Engineer: A tryptophan on one strand of the target, an SRPBCC domain-containing protein from an unclassified Microbacterium, lies against our nanobody's CDR1 and CDR2.

The target is: MADNVARADIDVEASPEKVWDIITTHASDVNFGAAVESDWTPGSPIVWRGEWNGKSFEDRGEIIEVERPRRLVLTHYSPMSGAEDTPENRHRLTYELSERDSGTHIEFTQDGNASESARAESEKNWRQHLAAVKEQAES

The starting binder is: QVQLVESGGGLVQPGGRLRLSCAASGFTLQPFAYQWYRQSPGTERELVAAIRQLFIIYDYGDSVKGRFTISRDNAKTTVYLEMNSLKPEDTATYYCSATYRGRDYWGRGTQVTVSS

Structure prediction before any mutation:
């Protein structure tokens, strides 16, 4: 369990500012159908809400760093994990946006995966998240 | 159109194994979750296995824990249910399901019969 960090990256043919707005202001459009709510201010909460199996769920976290349009760091916890909500049990999510020739490169990480299998599955899903960001930014 | 197509069902002896497949198509993005449910005549549909894909979480029905495993291929177009140590009580129609943009989608089911 020494390496439990999920990593994904993508190139997007849109400005870093546009990509940033997709990730933040329009987050609900690119997060697997979950409603995402935050004022995107360091120290403020972020919440992911939806329904699964006829019951509502609410995952939560905190915004840690916001350097628009370059760097976003936040945390995540789900009550459905079965773990207590402590800082040690939260995932840390990091977006890094950098300018490339015709657009933006996004690097994304999520730590705190419980196993290598969970890490690998998380990587697949974050690649899809980034693909959704790309599709929306380029449309 | 979103489509889920199950396969891999059949007749198997007690103690045997089967692997069900669900070919998923028509999703432009990954669903929030995939599930396998089962139903016998005259009963309500019950959850067998699920994978939530926003921050990966697994869920299994109590009667199948340790015997059944849900998984996906690396191309993410096929969902599997690996069934080991099958019992007559596992006889049912098995349905693949996906939760996508707040809606549940269902396949037509595949029959599993565990009998001597």
């Amino acid at each position: 369990m020494a390496d439990n960090v999920a990593r994904a990256d993508i190139d997007v043919e849109a400005s870093p500012e546009k990509v940033w707005d997709i990730i933040t202001t329009h987050a609900s459009d690119v997060n697997f159908g979950a409603a995402v709510e935050s004022d995107w201010t360091p120290g403020s909460p972020i919440v992911w809400r939806g329904e699964w199996n006829g019951k509502s769920f609410e995952d939560r976290g905190e915004i840690i760093e916001v350097e628009r349009p370059r760097r976003l760091v936040l945390t995540h916890y789900s009550p459905m994990s079965g773990a207590e909500d402590t800082p040690e049990n939260r995932h840390r999510l990091t977006y890094e946006l950098s300018e490339r020739d015709s657009g933006t490169h996004i690097e994304f990480t999520q730590d705190g995966n419980a196993s290598e299998s969970a890490r690998a599955e998380s990587e697949k899903n974050w690649r899809q998240h980034l693909a959704a960001v790309k599709e929306q930014a380029e449309s | 159109q979103v489509q889920l197509v199950e396969s891999g069902g059949g007749l198997v002896q007690p103690g045997g194994r089967l692997r069900l497949s669900c070919a998923a198509s028509g999703f432009t993005l990954q669903p929030f979750a995939y599930q396998w449910y089962r139903q016998s005549p005259g009963t309500e549909r019950e959850l067998v296995a699920a994978i939530r894909q926003l921050f990966i979480i697994y869920d299994y029905g109590d009667s199948v824990k340790g015997r059944f495993t849900i998984s996906r291929d690396n191309a993410k177009t096929t969902v599997y249910l690996e069934m080991n140590s099958l019992k007559p009580e596992d006889t049912a129609t098995y349905y693949c399901s996906a939760t996508y943009r707040g809606r549940d989608y269902w396949g037509r089911g595949t029959q599993v019969t565990v009998s001597s």

Analyst: All structures and binding effects here are computed, not measured, and may be mistaken. Numbering is sequential along each chain, not an antibody scheme. Substitutions are always in the binder, and each mutant is built on and compared with the best design so far, the reference.

Engineer: Binder Phe32 touches target Phe32, Trp52 and Phe57. Binder Arg52 touches target Trp52 and forms a salt bridge with target Asp59. What happens to binding with p.Phe32Tyr and p.Arg52Phe?

Analyst: Predicted binding deteriorates sharply, and no reliable pose emerges. Phenylalanine cannot pair with a carboxylate, though the added tyrosine hydroxyl could also contribute.

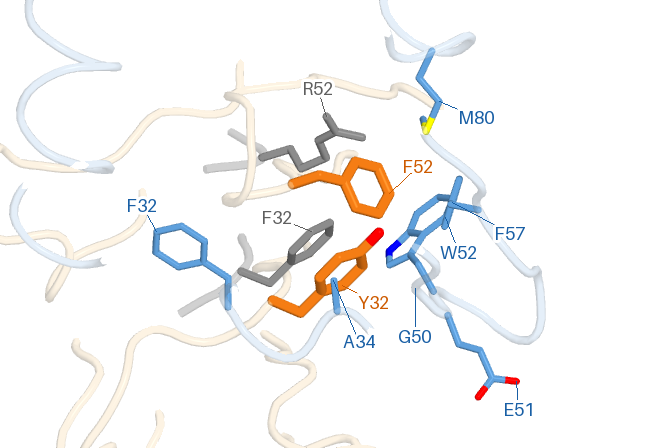
Substitutions p.Phe32Tyr and p.Arg52Phe, with old side chains gray, new ones orange and target residues, including Phe32, Trp52 and Phe57, blue. Only one of the repeated predictions is pictured each time, with dashes for its possible hydrogen bonds; the text follows the consensus of the predictions, so the two can differ.

Engineer: Binder Ile51 grazes target Trp52 and Glu121, next to the bridging arginine. The p.Ile51Trp, p.Arg52Asn mutant and the reference bind about equally: true or false?

Analyst: False; it is predicted to bind far worse. Its placement is uncertain. Asparagine is short and neutral, probably a poor stand-in for arginine, and tryptophan may crowd the loop.

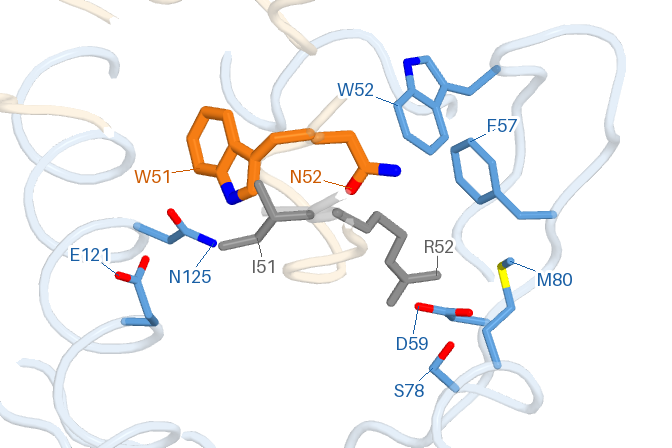
Substitutions p.Arg52Asn and p.Ile51Trp, with target Trp52, Asp59 and Glu121.

Engineer: Binder Ile57 rests on target Met80, and binder Tyr58 brushes target Glu121. Is the p.Ile57Trp, p.Tyr58Asn mutant better, worse or the same?

Analyst: Far worse in the prediction, with no dependable complex. The indole may be too bulky there, or the tyrosine may support the binder's own loop.

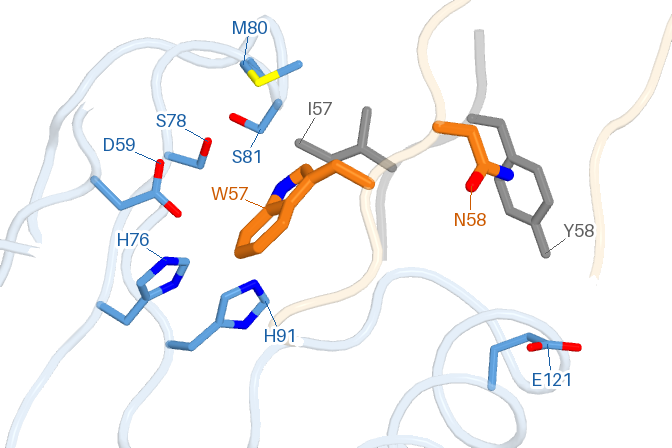
Substitutions p.Ile57Trp and p.Tyr58Asn, with target Met80, Ser81 and Glu121.

Engineer: Do p.Arg52Tyr and p.Tyr58Trp, replacing the salt bridge and that light touch on target Glu121, give a stronger partner?

Analyst: No, a much weaker one is expected, and its pose is unresolved. Extra aromatic surface apparently cannot make up for the charge pair.

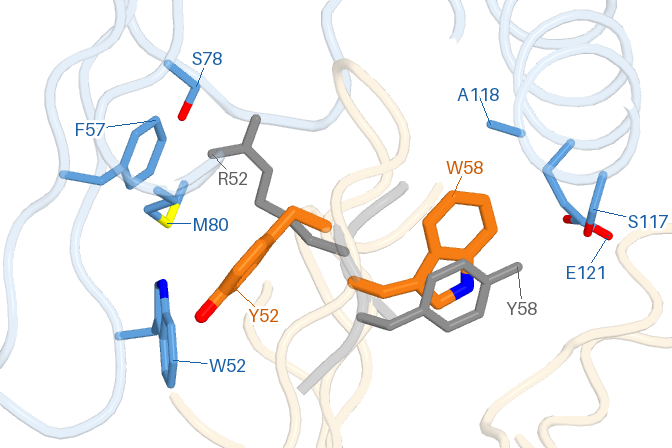
Substitutions p.Arg52Tyr and p.Tyr58Trp, with target Trp52, Phe57 and Glu121.

Engineer: Binder Phe32, Ala33 and Ala50 all meet target Trp52. What happens with p.Phe32Leu, p.Ala33Gly and p.Ala50Phe?

Analyst: Predicted binding improves, and this becomes the reference. Binder Leu32 lies against target Trp52 and Phe57 and makes a backbone-to-backbone hydrogen bond with target Phe32. The glycine has no steady contact, while binder Phe50 spans target Trp52 and Met80. Binder Gln35 also reaches the tryptophan. Fuller burial of that ring may explain the gain, but no substitution can be credited alone.

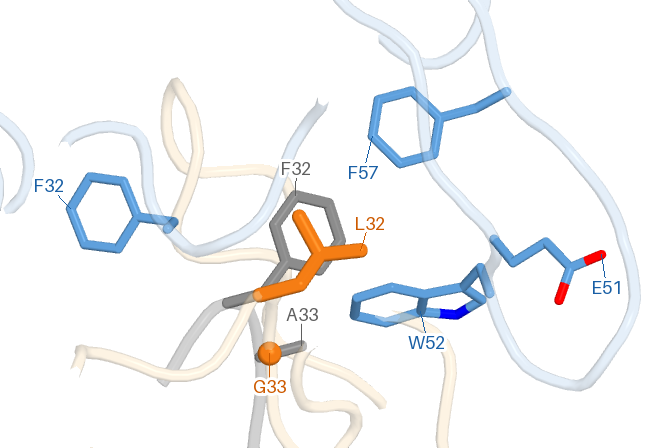
Substitutions p.Phe32Leu and p.Ala33Gly, with target Phe32, Trp52 and Phe57.

Engineer: Binder Phe55 sits among target Trp48, His76, Leu93 and Trp126. Combining p.Phe55Tyr with p.Leu32Gly and p.Arg52Thr, at the new leucine and the salt bridge, leaves binding level: true or false?

Analyst: False; computed binding is far worse. No pose is trustworthy. Lost leucine packing, lost charge and a hydroxyl in a largely hydrophobic pocket are all plausible causes.

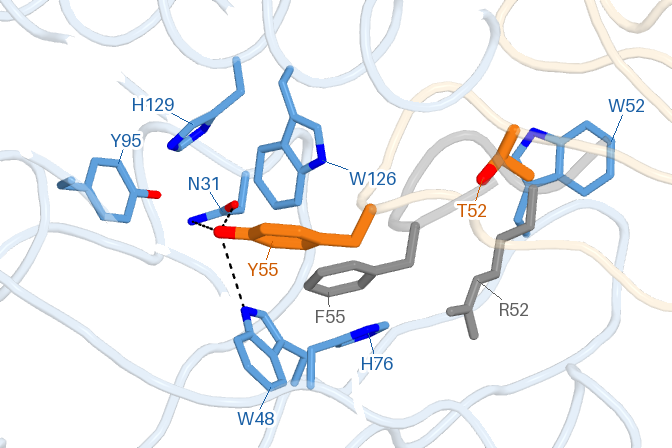
Substitutions p.Phe55Tyr and p.Arg52Thr, with target Trp48, Trp52, His76 and Trp126.

Engineer: Binder Leu32 and Arg52 both touch target Trp52 and Phe57, while binder Gly102 has no lasting contact. Is the p.Leu32Val, p.Arg52Met, p.Gly102Tyr mutant better, worse or the same?

Analyst: Much worse, as modelled, with no settled placement. Methionine is long and flexible but uncharged, which again suggests the salt bridge matters, although the other substitutions cloud this.

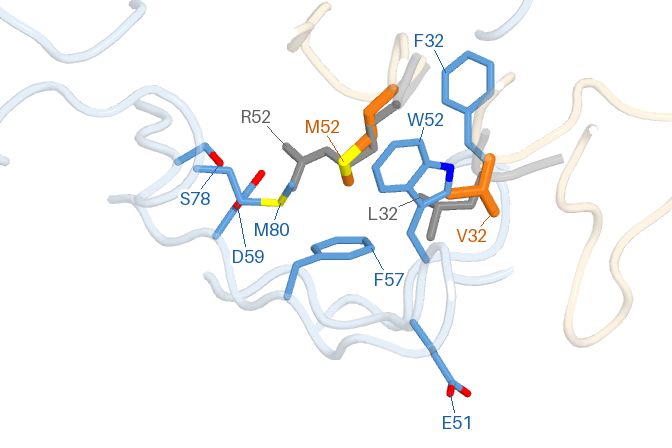
Substitutions p.Arg52Met and p.Leu32Val, with target Trp52, Phe57 and Asp59.

Engineer: Binder Gln53 touches target Phe32 and has a backbone hydrogen bond to target Asn125; binder Ile57 meets target Met80. Do p.Gln53Tyr and p.Ile57Thr give a stronger partner?

Analyst: No, a weaker one is predicted. The backbone bond and methionine contact survive, but binder positions 53 and 54 lose target Phe32, and binder Arg72 comes near target Lys124. Reduced packing and repulsion between like charges may both cost something.

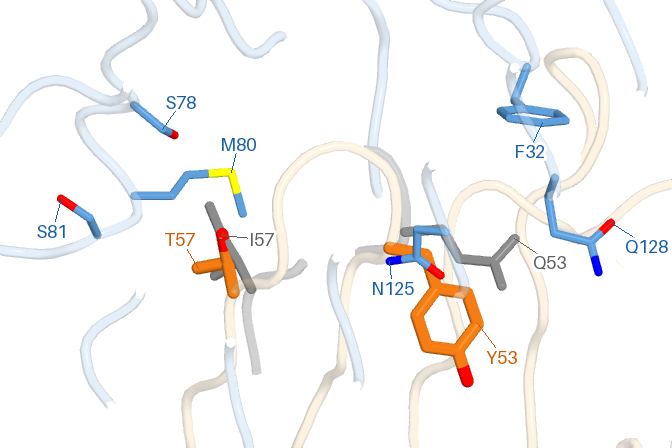
Substitutions p.Gln53Tyr and p.Ile57Thr, with target Phe32, Met80 and Asn125.

Engineer: Binder Leu54 touches target Phe32, Trp48 and Phe57, beside the pocket-filling binder Phe55. What happens with p.Leu54Ile and p.Phe55Leu?

Analyst: Binding is expected to deteriorate. Isoleucine keeps the same partners, but binder Leu55 keeps only target His76, trading target Trp48, Leu93 and Trp126 for Tyr77 and His91. The pocket seems to prefer an aromatic ring.

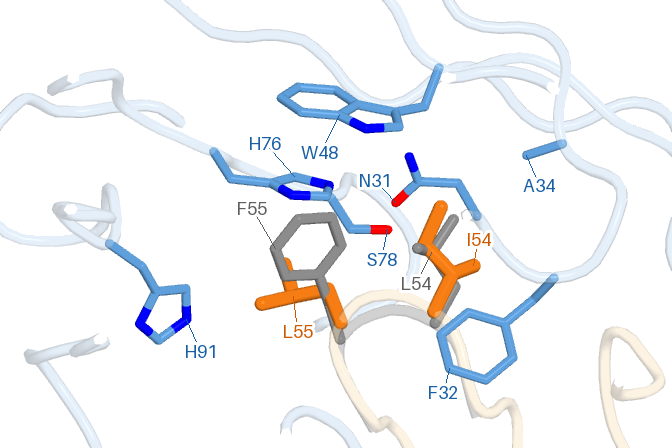
Substitutions p.Phe55Leu and p.Leu54Ile, with target Trp48, His76 and His91.

Engineer: Binder Gly33 has no steady partner, and binder Phe50 covers target Trp52 and Met80. The p.Gly33Ser, p.Phe50Tyr mutant matches the reference: true or false?

Analyst: False; it is predicted to bind better and becomes the reference. Tyrosine keeps both contacts and adds a hydrogen bond to target Trp52, which the serine only skims. Binder Leu47 gains that tryptophan, and binder Ile57 gains target Ser81. The tyrosine hydroxyl plausibly helps by adding a polar contact without sacrificing packing, though its effect is not isolated.

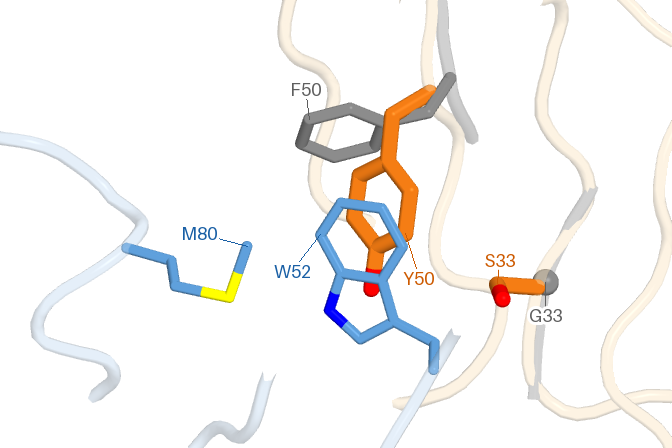
Substitutions p.Phe50Tyr and p.Gly33Ser, with target Trp52 and Met80.

Engineer: Binder Gln35 leans on target Trp52, and binder Arg52 holds target Phe57 and Asp59. Is the p.Gln35Phe, p.Arg52Glu mutant better, worse or the same?

Analyst: Far worse by prediction, without a credible pose. Glutamate would probably repel the aspartate, and phenylalanine may crowd the tryptophan.

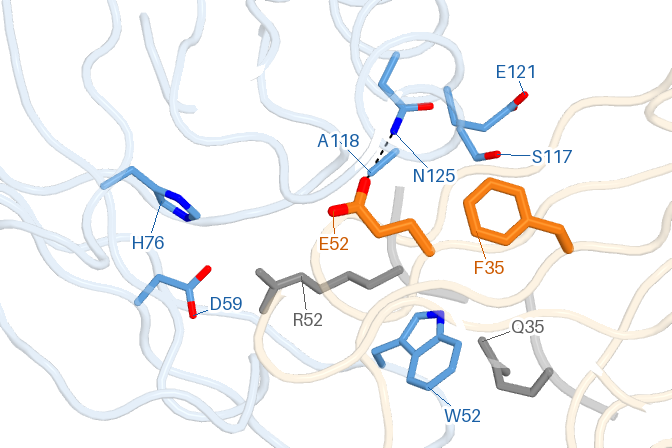
Substitutions p.Arg52Glu and p.Gln35Phe, with target Trp52 and Asp59.

Engineer: Binder Ser33 skims target Trp52, and binder Tyr50 hydrogen-bonds to it. Do p.Ser33Asp and p.Tyr50Phe give a stronger partner?

Analyst: No, a far weaker one is predicted. Both new residues touch the tryptophan, but the hydrogen bond goes, and binder Gln30, Leu32 and Leu47 each lose an aromatic contact. Since binder Phe50 is tolerated in an earlier reference, placing a charge against the ring is a likely part of the cost.

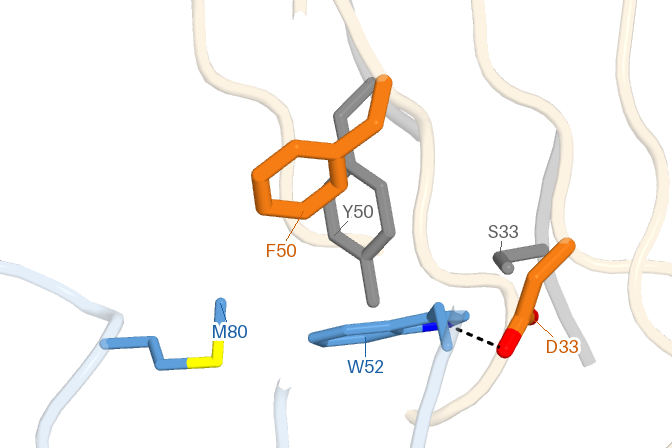
Substitutions p.Tyr50Phe and p.Ser33Asp, with target Trp52 and Met80.

Engineer: Binder Leu32 now touches target Phe32 and Phe57, and binder Thr99, in CDR3, touches target Trp52. What happens with p.Leu32Met and p.Thr99Gln?

Analyst: Modelled binding improves, so this becomes the reference. Methionine keeps both rings and reaches target Gly50, glutamine stays on the tryptophan, and binder Gln35 gains a hydrogen bond to target Asn53. Longer, unbranched side chains may fit this surface more closely.

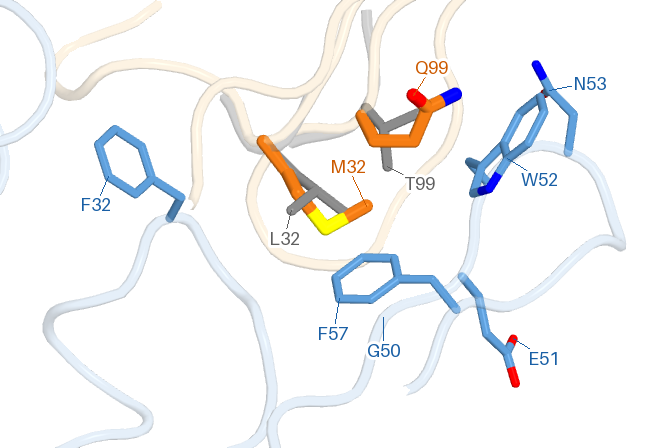
Substitutions p.Leu32Met and p.Thr99Gln, with target Phe32, Gly50, Trp52 and Phe57.

Engineer: Binder Pro31 grazes target Phe32, binder Phe55 fills its pocket, and binder Ser97 hydrogen-bonds to target Asn53. The p.Pro31Lys, p.Phe55Leu, p.Ser97Arg mutant equals the reference: true or false?

Analyst: False; predicted binding is far worse, and the pose is uncertain. Leucine probably underfills the pocket again, while arginine may not fit the serine's space.

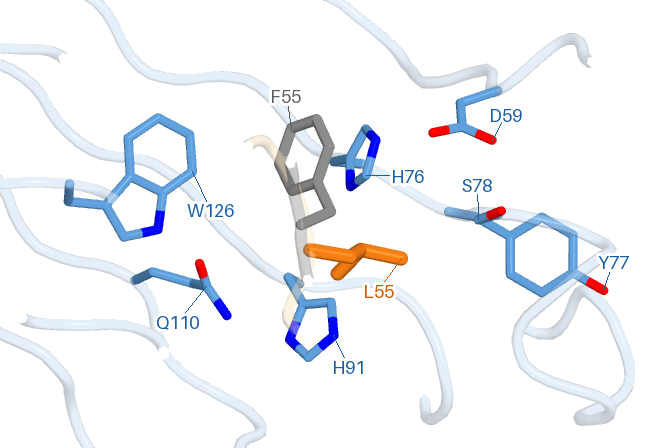
Substitution p.Phe55Leu, with target His76, His91 and Trp126.

Engineer: Binder Gln35 engages target Trp52 and Asn53, and binder Ile57 lies on target Met80 and Ser81. Is the p.Gln35Met, p.Ile57Phe mutant better, worse or the same?

Analyst: Far worse, as computed. Both keep their packing, and phenylalanine adds target Ser78, but target Asn53 loses its hydrogen bonds from binder positions 35 and 97. Added hydrophobic contact seemingly cannot replace those polar partners.

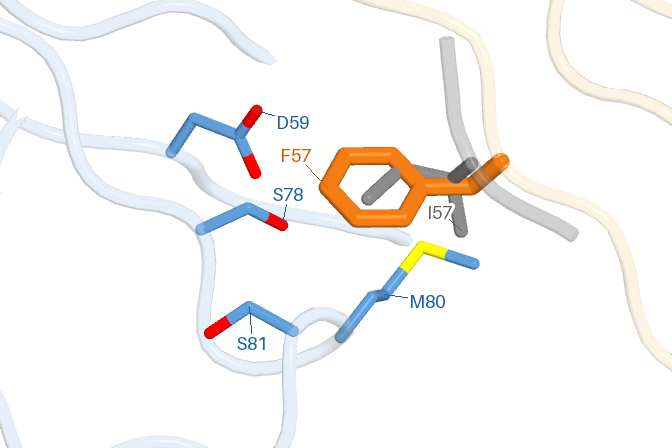
Substitution p.Ile57Phe, with target Ser78, Met80 and Ser81.

Engineer: Binder Leu54 now meets target Asn31, Phe32 and Trp48, while binder Tyr58 brushes target Glu121. Do p.Leu54Phe and p.Tyr58Gly give a stronger partner?

Analyst: No, a much weaker one is expected, with no reliable arrangement. The ring may overfill the leucine's space, and glycine may loosen CDR2.

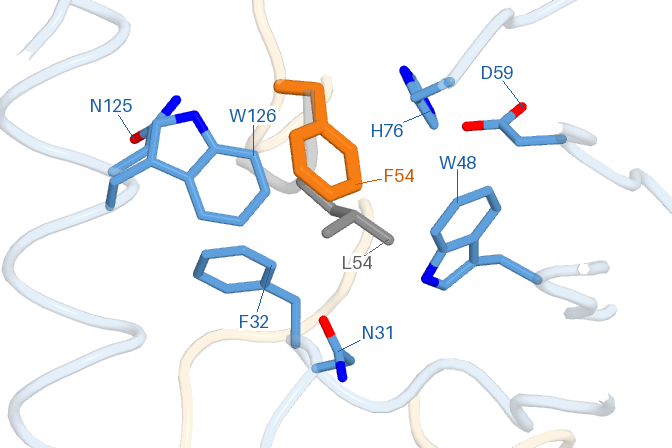
Substitution p.Leu54Phe, with target Asn31, Phe32 and Trp48.

Engineer: Beside binder Phe55 in its pocket, binder Ile56 lightly touches target Glu121, Ser122 and Asn125. What happens with p.Phe55Asn and p.Ile56Val?

Analyst: Predicted binding deteriorates greatly, leaving no convincing pose. A small polar amide probably suits a tryptophan-lined pocket poorly; valine is the milder change, but is not tested alone.

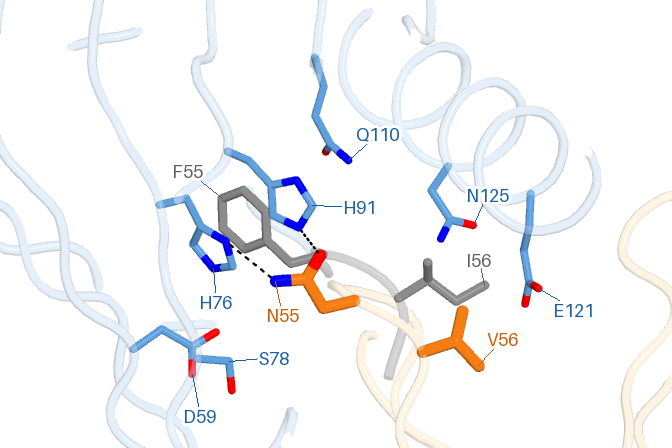
Substitutions p.Phe55Asn and p.Ile56Val, with target His76, Glu121 and Asn125.

Engineer: Binder Ile56 and Tyr58 skim target Glu121, and binder Gln99 rests on target Trp52. The p.Ile56Lys, p.Tyr58Asp, p.Gln99Pro mutant binds like the reference: true or false?

Analyst: False; it is predicted to bind far worse. Without a dependable pose, contacts cannot explain why. New charges might disturb CDR2, and proline might distort CDR3.

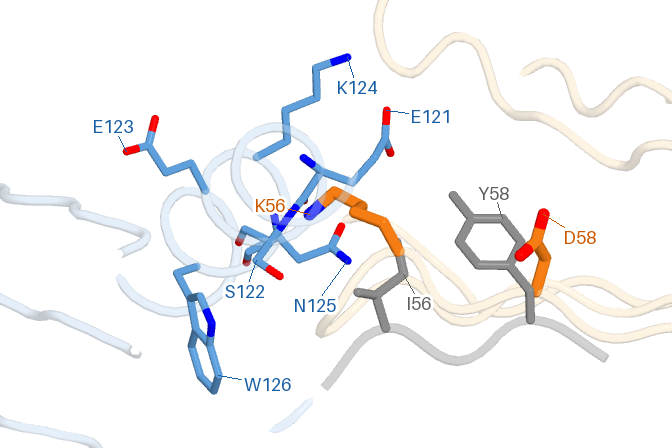
Substitutions p.Ile56Lys and p.Tyr58Asp, with the mutant laid onto the reference's pose and target Glu121, Ser122 and Asn125 drawn.

Engineer: Which design is best overall?

Analyst: The one carrying p.Phe32Met, p.Ala33Ser, p.Ala50Tyr and p.Thr99Gln. It is predicted to bind far better than the start, with a confidently modelled interface.

Its sequence is: QVQLVESGGGLVQPGGRLRLSCAASGFTLQPMSYQWYRQSPGTERELVAYIRQLFIIYDYGDSVKGRFTISRDNAKTTVYLEMNSLKPEDTATYYCSAQYRGRDYWGRGTQVTVSS

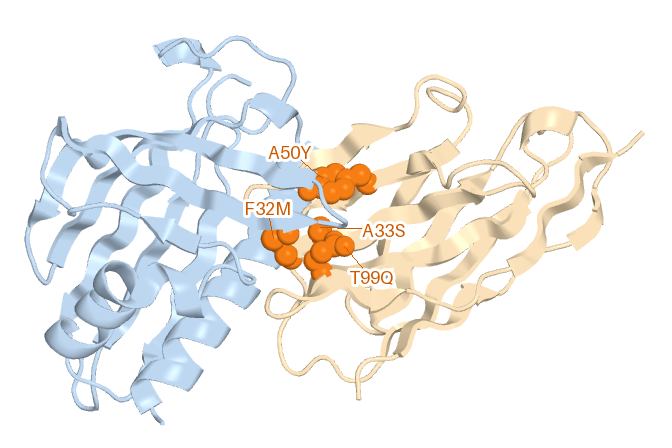
The final complex, with the target pale blue, the binder pale orange and side chains that differ from the start as orange spheres.

Engineer: What does this target want from a binder?

Analyst: Substitutions always come in groups here, so single-position preferences are inferences. In CDR2, the predictions favor binder Arg52 paired with target Asp59, binder Phe55 in the pocket of target Trp48, His76, Leu93 and Trp126, and medium-sized aliphatic side chains at binder positions 54 and 57.

They also favor surrounding target Trp52 with binder Tyr50, Leu47, Gln35 and Gln99, and laying a flexible hydrophobic residue, binder Met32, against target Phe32 and Phe57. Binder position 33 seems best small and neutral, while binder Gln35, Tyr37 and Ser97 supply hydrogen bonds to target Asn53.

On the binder, they disfavor removing the positive charge at 52, shrinking Phe55 or making it polar, placing an acid at 33, putting bulky rings at 54 or 57, replacing Tyr58, and withdrawing the polar partners of target Asn53.